A minibinder for a Chlorobiaceae coiled coil protein

The starting design is a 93-residue minibinder that lays its fourth and fifth helices, and the loop between them, against the helices of its target, a coiled coil domain-containing protein from Chlorobiaceae.

Target sequence, possibly one domain of the protein: MRKEPEKQIAMDRTVYIQKFDRKLRSWDKEIAKLEKKADKITHTLQQRIEELKKHRENAASKTSDLLQSSEDAWLEVKSGTQQAMSDLKKAFRKAKAKFK

Starting binder sequence: SSDEDEDEEYDLEEYLENPEKFDEALESDDMNDPDKLFNLIEQLINQLEEIVFSMDPKDKKKLKKKRKKFLKFVNKILDKAIKLEKEEFEKHQ

Predicted starting complex, target first:
């Protein structure tokens, strides 16, 4: 009969440890969630910058082609240059939306 | 309507003739707002599209000069966008 106090103390400690472990696991999940969100934000910003650079280079290339085109090719190359400018504009609009 | 329209009108030809005015516009406090920064470049791109549309082959020398300056403006805007993203990232640390 004297062992019930010892069992109760051991049981109480076990419940306390389990409750503490559940709290720790809950906090670990919340921290991991925040870290994953921060990583996504950083990656998204870098992707937007790289897309803008890519379209800027394409616009530079297509306007250079226009400068080098013959009179016979002018209208066709001009159309491609206008498309490259439109693509650059769309890339900036896309980047603008992601800044929010 | 002007309730949503806070957009300023920008003039590419004026900036091409006076690049220091572009630098002043880019350095204004208003351009720390990404919406205004992207509105600026969108307007300049639209105006360059119109210039290219109206040109013929004899205008190549003029286009070469305009292209060079325009690409410098785009580079400065990209540099500012990078700075704004760095500042946004540092705020959340």
């Amino acid at each position: 009969m004297r062992k019930e106090p010892e069992k109760q103390i051991a049981m109480d400690r076990t419940v306390y440890i389990q409750k503490f472990d559940r709290k720790l696991r809950s906090w670990d999940k919340e921290i991991a969630k925040l870290e994953k969100k921060a990583d996504k934000i950083t990656h998204t910003l870098q992707q937007r910058i790289e897309e803008l650079k890519k379209h800027r280079e394409n616009a530079a290339s297509k306007t250079s082609d226009l400068l080098q085109s013959s009179e016979d090719a002018w209208l066709e190359v001009k159309s491609g240059t206008q498309q490259a400018m439109s693509d650059l504009k769309k890339a900036f609009r896309k980047a603008k939306a992601k800044f929010k | 309507s002007s309730d949503e329209d806070e957009d300023e009108e920008y003039d590419l030809e004026e900036y091409l003739e006076n690049p220091e005015k572009f630098d002043e516009a880019l350095e204004s406090d208003d351009m720390n707002d990404p919406d205004k920064l992207f509105n600026l470049i969108e307007q300049l791109i639209n105006q360059l599209e119109e210039i290219v549309f109206s040109m013929d082959p004899k205008d190549k020398k003029k286009l070469k000069k305009k292209r060079k300056k325009f690409l410098k403006f785009v580079n400065k805007i990209l540099d500012k966008a990078i700075k704004l993203e760095k500042e946004e990232f540092e705020k959340h640390q």

Binder helix 4 follows the target from K78 to F99, setting F38, I41, I45 and L48 against a nonpolar strip that includes target M85, F92 and F99. Beside it, binder E42 and E49 form salt bridges with target R93 and K89, respectively. The loop passes target W74, and helix 5 runs back along the target from L67 to L45.

All structures and effects on binding described here are computed, not measured. Each step alters the binder and is compared with the baseline, the best design up to that point.

Step 1. Binder D56, in the loop, grazes target W74, while L63 in helix 5 rests on target L66 and L67. What happens with D56E and L63V together? Result: The variant ranks worse, and neither change is kept. It has no reliably predicted placement, so its contacts are unknown. Valine may be too short to reach the two leucines, but the loop change could also be responsible.

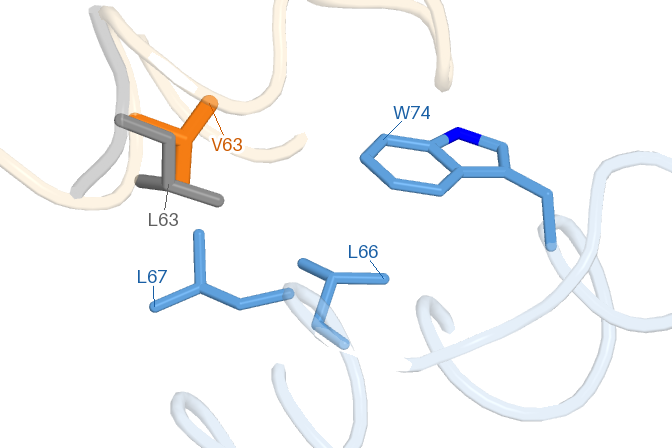
L63V overlaid on the baseline pose near target L66, L67 and W74, with the old side chain gray, the new one orange and target residues blue. Here and below, any dashes link polar atoms that lie close in one sampled model; the description keeps to bonds found in a majority of the models.

Step 2. The backbone of loop residue M55 hydrogen-bonds to target W74 and K78. How does M55S fare? Result: The ranking is about the same, and the baseline keeps methionine. Serine makes both hydrogen bonds, and binder V52 picks up a contact with target T81. Bonds made by the main chain probably explain why the side chain can shrink at little cost.

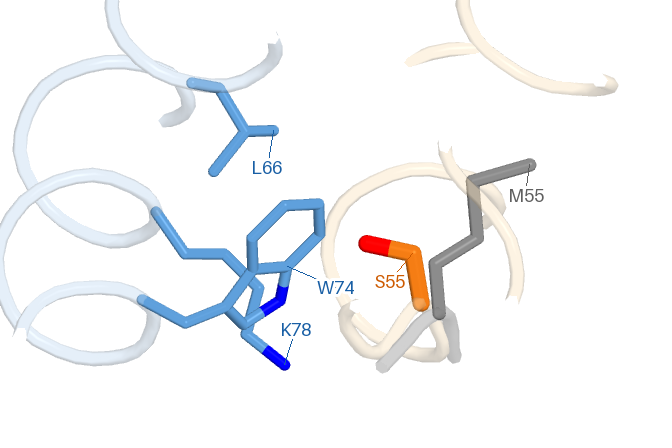
M55S near target L66, W74 and K78, with the old binder overlaid on the new pose.

Step 3. In helix 4, E49 lies against target M85, hydrogen-bonds to the backbone of S86 and pairs with K89. What does E49D do? Result: The modelled interface deteriorates, so glutamate stays. No dependable pose emerges. Aspartate has the same charge but is one carbon shorter, which suggests that reach matters here.

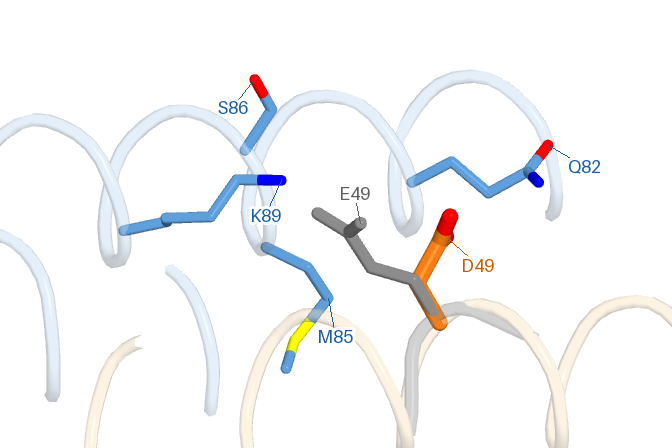
E49D on the baseline pose, beside target Q82, M85, S86 and K89.

Step 4. Near the end of helix 4, F53 leans on target Q82 and bonds through its backbone to target K78. What follows from F53Y? Result: This design ranks worse and is set aside. Tyrosine adds only a hydroxyl, which may be awkward to accommodate, but the placement is too uncertain to show a cause.

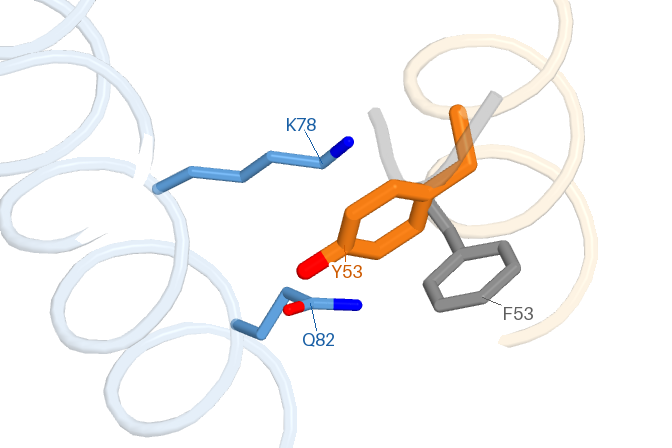
F53Y on the baseline pose, with target K78 and Q82.

Step 5. Loop residue D56 has only a glancing contact with target W74. How does D56F compare? Result: It ranks below the baseline, which stands. There is no trustworthy pose to inspect. Aspartate often stabilizes turns and the starts of helices, so its value may lie in shaping the binder.

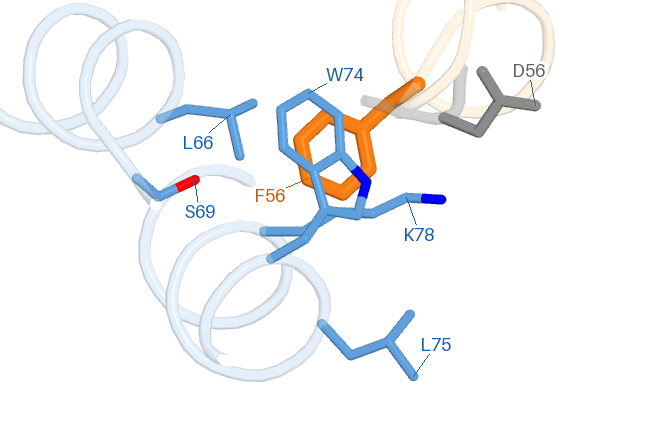
D56F on the baseline pose, among target L66, S69, W74, L75 and K78.

Step 6. In helix 5, L71 covers target A60. What is the effect of L71K? Result: The modelled interface deteriorates, and leucine is retained. The new contacts cannot be assigned, but a small nonpolar patch would offer little to compensate for burying a charge. Nearby target R56 might also repel lysine.

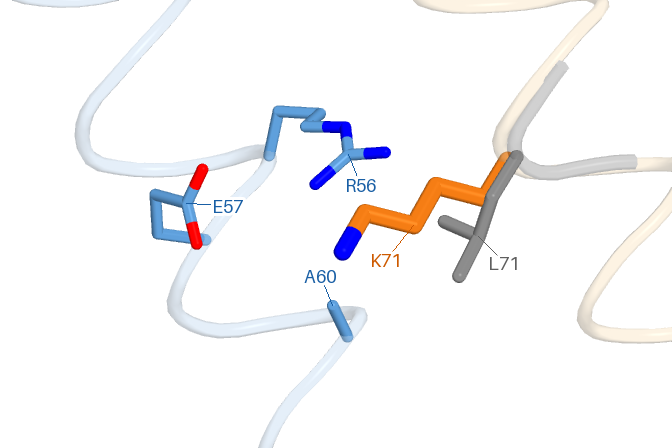
L71K on the baseline pose, facing target R56, E57 and A60.

Step 7. Early in helix 5, K60 lies along target L67 and W74 and hydrogen-bonds to the backbone of S69. What comes of K60M? Result: The ranking is worse, so lysine remains. The prediction leaves the binder's position unsettled. Methionine resembles lysine's nonpolar stem but lacks its amino group, so loss of the hydrogen bond is a plausible cause.

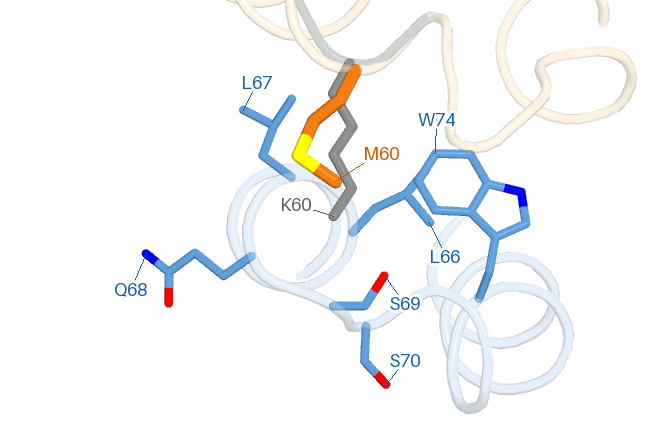
K60M on the baseline pose, near target L67, S69 and W74.

Step 8. At the start of helix 4, P34 sits against target F99. Where does P34E leave the design? Result: It ranks roughly level, and the change is not carried forward. Glutamate only brushes F99, while binder D35 gains a salt bridge to target K100. The lost packing and the added charge pair may offset each other.

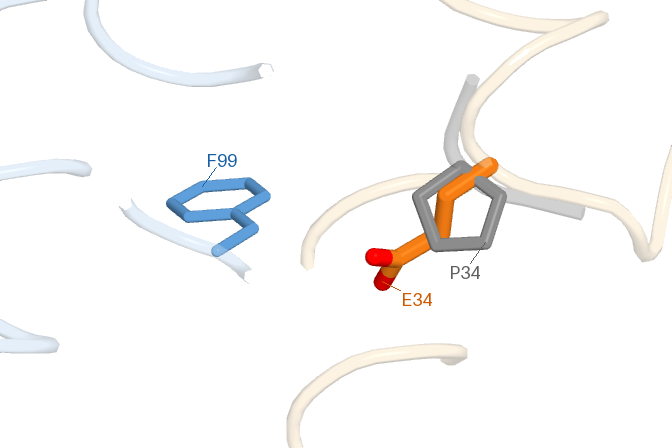
P34E beside target F99.

Step 9. In helix 5, K64 touches target L67. What happens with K64L? Result: The variant ranks worse and is dropped. Leucine would ordinarily suit a nonpolar neighbor, and without a reliable pose there are no contacts to explain the decline.

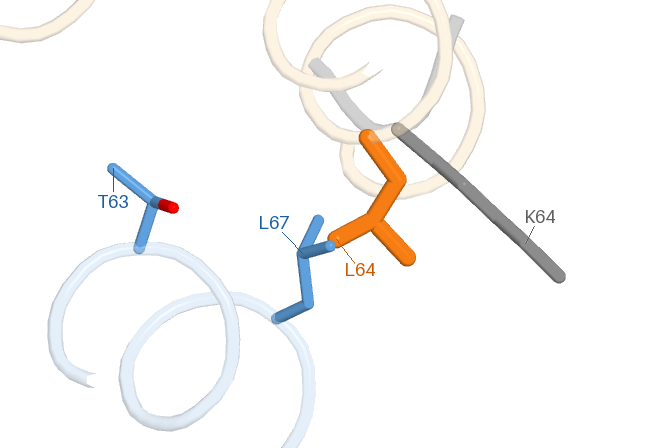
K64L on the baseline pose, with target T63 and L67.

Step 10. In helix 4, F38 nestles among target F92, A95, K96 and F99. How does F38L fare? Result: The modelled interface deteriorates, leaving the baseline as it is. Although the variant cannot be placed with confidence, leucine probably fills less of the space between the target's two aromatic rings.

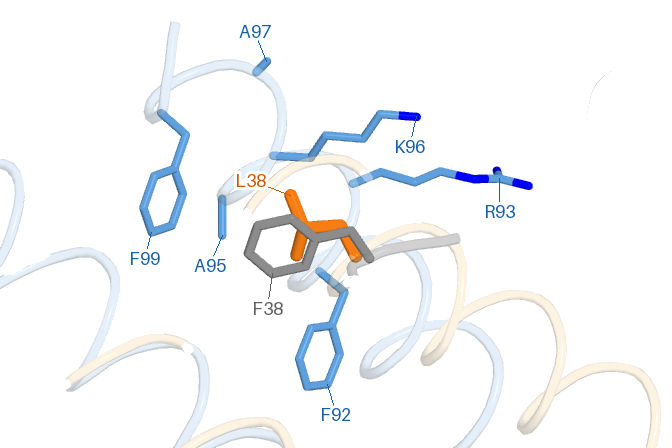
F38L on the baseline pose, among target F92, A95, K96 and F99.

Step 11. Loop residue M55 meets target W74 and K78 through backbone hydrogen bonds. What does M55F do? Result: It ranks worse, and methionine stays. No clear pose is predicted. Since serine is tolerated here, the trouble may be a rigid ring crowding the loop or target W74.

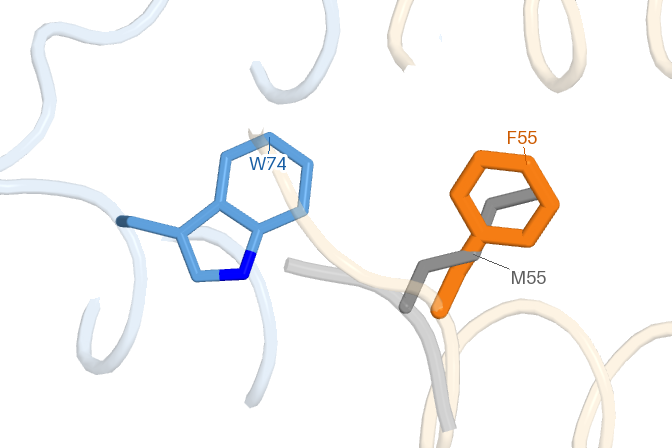
M55F on the baseline pose, next to target W74.

Step 12. In helix 4, L48 presses on target M85, and S54 just reaches target K78. What follows from combining L48F and S54Q? Result: The modelled interface improves, and both changes enter the baseline. F48 still meets M85, and Q54 remains marginal to K78. Binder K60 gains a hydrogen bond to the backbone of target L67, while binder V74 and L78 lose contact with target R56 and F92, respectively. An aromatic ring may cover methionine more fully, but neither change is tested alone, so the credit belongs to the pair.

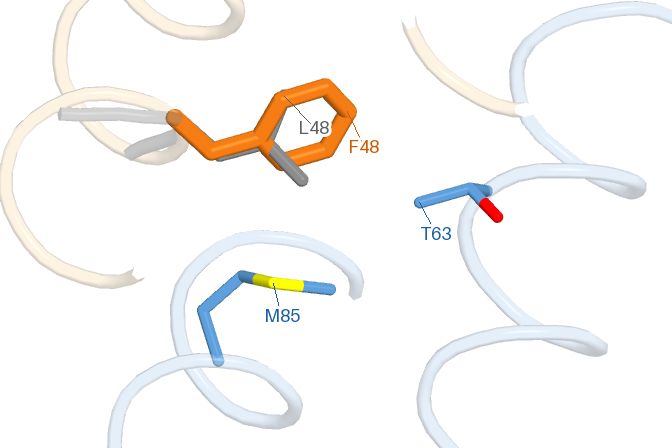
L48F with target T63 and M85.

Step 13. The ring of binder F38 contacts target F92, A95, K96 and F99. How does F38I compare? Result: It ranks far worse and is discarded. Its predicted placement is unreliable. Both isoleucine and leucine fall short here, suggesting that the site favors a broad, flat ring over smaller nonpolar groups.

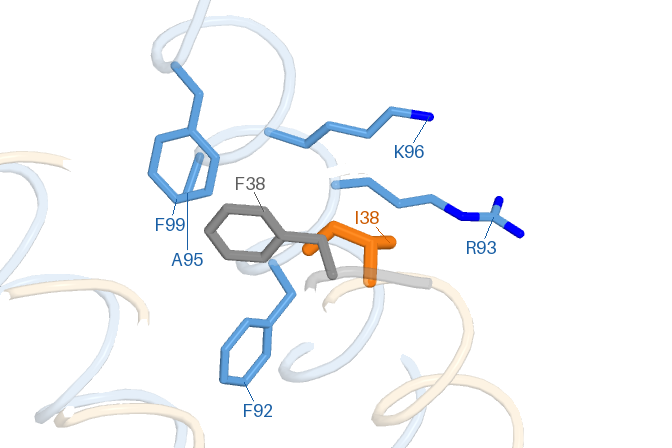
F38I amid target F92, R93, A95, K96 and F99.

Step 14. In binder helix 4, I41 rests on target F92, and the backbone of F53 bonds to target K78. What is the effect of I41F with F53T? Result: The modelled interface deteriorates sharply, and neither is kept. The contacts are uncertain. A larger residue could crowd F92, and threonine could unsettle the helix end, but their effects cannot be separated.

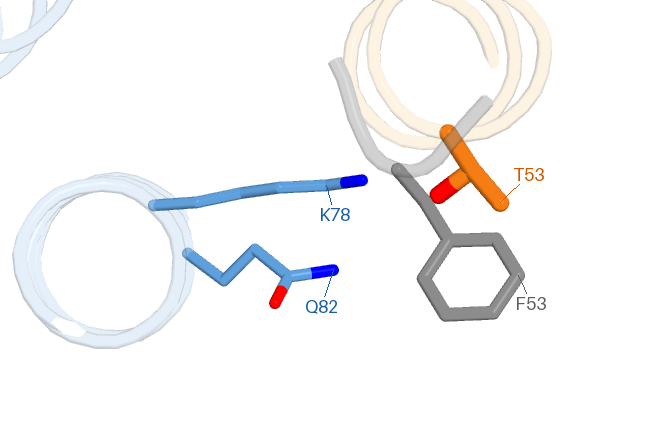
F53T on the baseline pose, beside target K78 and Q82.

Step 15. P34 in helix 4 touches target F99, and V74 in helix 5 touches target F92. What comes of P34F plus V74Y? Result: The pair ranks far worse, so the baseline holds. No convincing pose is found. Tyrosine may overfill the space beside F92, though replacing proline with a bulky aromatic residue could also contribute.

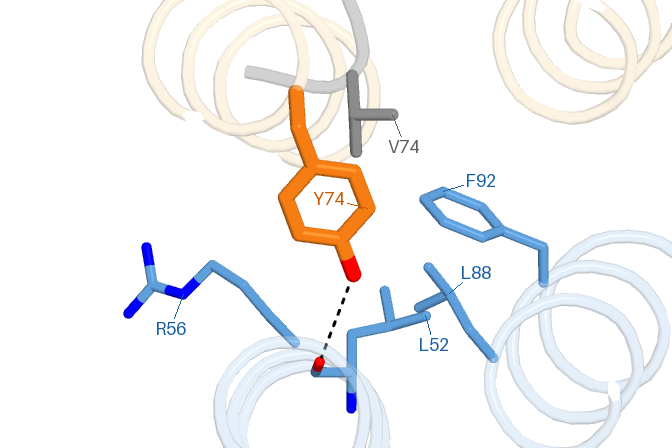
V74Y among target L52, R56, L88 and F92.

Step 16. Binder F53 makes its backbone bond to target K78. Binder K60 lies on target L67 and W74 and bonds to the backbones of L67 and S69. How do F53E and K60M fare together? Result: The ranking is far worse, and both are left behind. The pose is again doubtful. K60M is unfavorable alone in step 7, so lost hydrogen bonds probably play a part, while the share due to F53E is unknown.

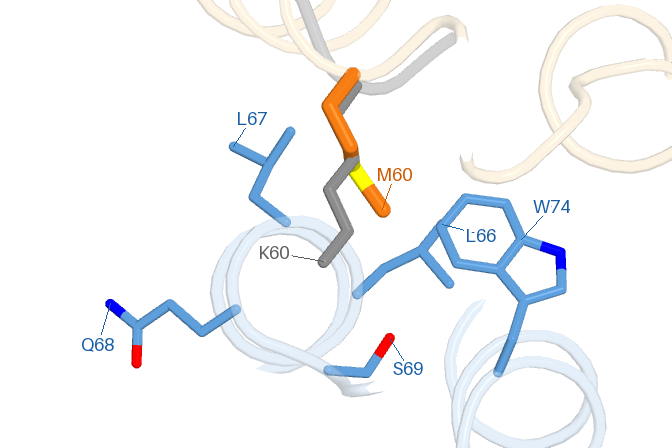
K60M with target L66, L67, Q68, S69 and W74.

Step 17. In helix 4, N46 hydrogen-bonds to target K89. What happens with N46D? Result: The design ranks better and becomes the baseline. D46 lies against K89 and forms a salt bridge with it. Binder D35 also pairs with target K100, and binder E42 shifts its packing from target K89 to R93. Aspartate adds negative charge with almost no change in size, which likely suits this basic stretch of the target.

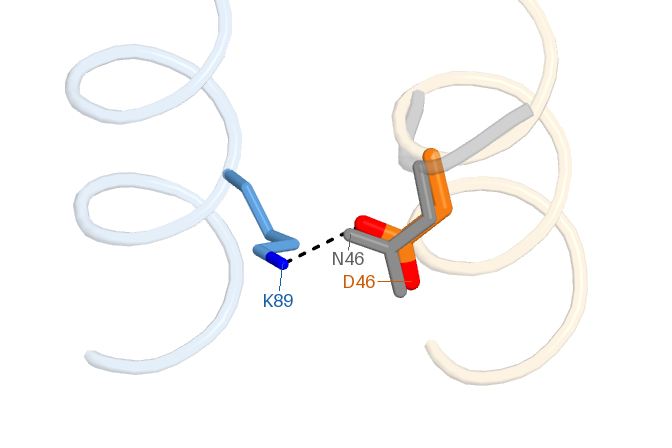
N46D facing target K89.

Step 18. E42 in helix 4 touches target R93 and forms a salt bridge with it. E85 in helix 5 contacts target L45 and F99 and pairs with R48. What do E42W and E85I do? Result: The modelled interface deteriorates greatly, and both glutamates stay. W42 lies across target K89 and R93 and bonds to the K89 backbone, while I85 meets target L45, I49 and F99. Binder E88 and F89 gain contacts with target F99 and L45, respectively, and binder F53 loses target Q82. Both salt bridges vanish, as does that between binder D35 and target K100. The added packing apparently cannot replace these charge pairs, though neither change can be blamed individually.

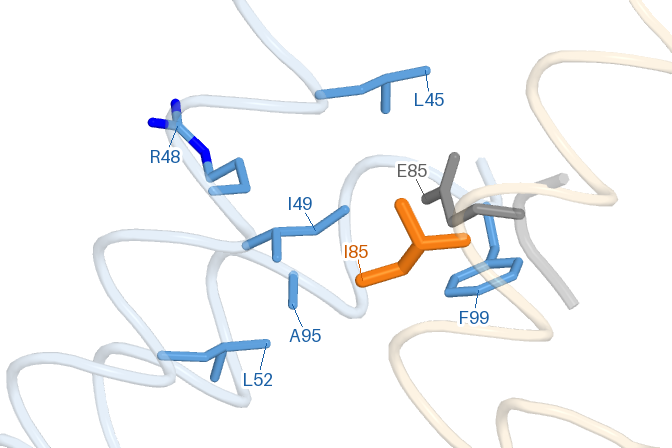
E85I near target L45, R48, I49 and F99.

Step 19. In helix 5, A81 scarcely reaches target F99. How does A81L compare? Result: The modelled interface improves, and leucine is adopted. L81 fits against target F92 and F99, and binder L71 gains a contact with target R56. The longer side chain probably fills a nonpolar gap that alanine leaves open.

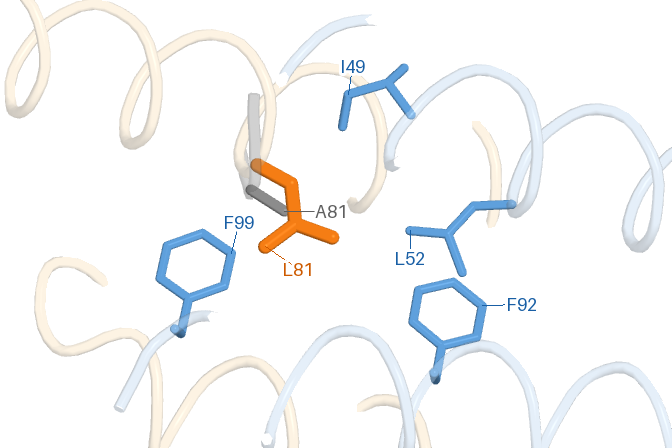
A81L among target I49, L52, F92 and F99.

The best design overall is that of step 19, which carries N46D, L48F, S54Q and A81L. It ranks far better than the start, and its interface is predicted with confidence.

Final binder sequence: SSDEDEDEEYDLEEYLENPEKFDEALESDDMNDPDKLFNLIEQLIDQFEEIVFQMDPKDKKKLKKKRKKFLKFVNKILDKLIKLEKEEFEKHQ

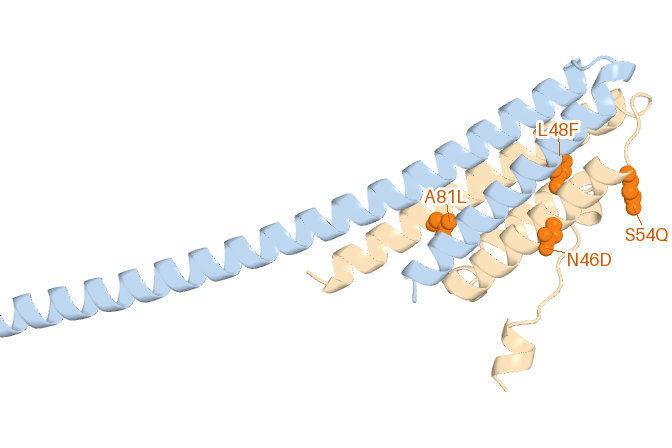
The final complex, with the target pale blue, the binder pale orange and side chains that differ from the start as orange spheres.

What does this target want from a binder? The predictions favor closely fitted nonpolar side chains along target M85, F92 and F99: phenylalanine at binder position 38 and leucine at 81, alongside binder I41, I45 and L78. Binder F48, on target M85, is favored together with Q54. On helix 5, L71 provides nonpolar cover for target A60.

Beside this core, the predictions favor acidic residues, with binder D46 facing target K89, binder E42 facing target R93, and the full length of glutamate at binder position 49. Around the loop, they favor F53, D56 and K64 on the binder, methionine or serine at 55, and lysine at 60 to hydrogen-bond to the target backbone.

They argue against smaller aliphatic residues at binder position 38, phenylalanine at 55 or 56, tyrosine at 53 and lysine at 71. Larger rings at 41 and 74, and nonpolar replacements for binder E42 and E85, also look unfavorable, although that evidence comes only from paired changes.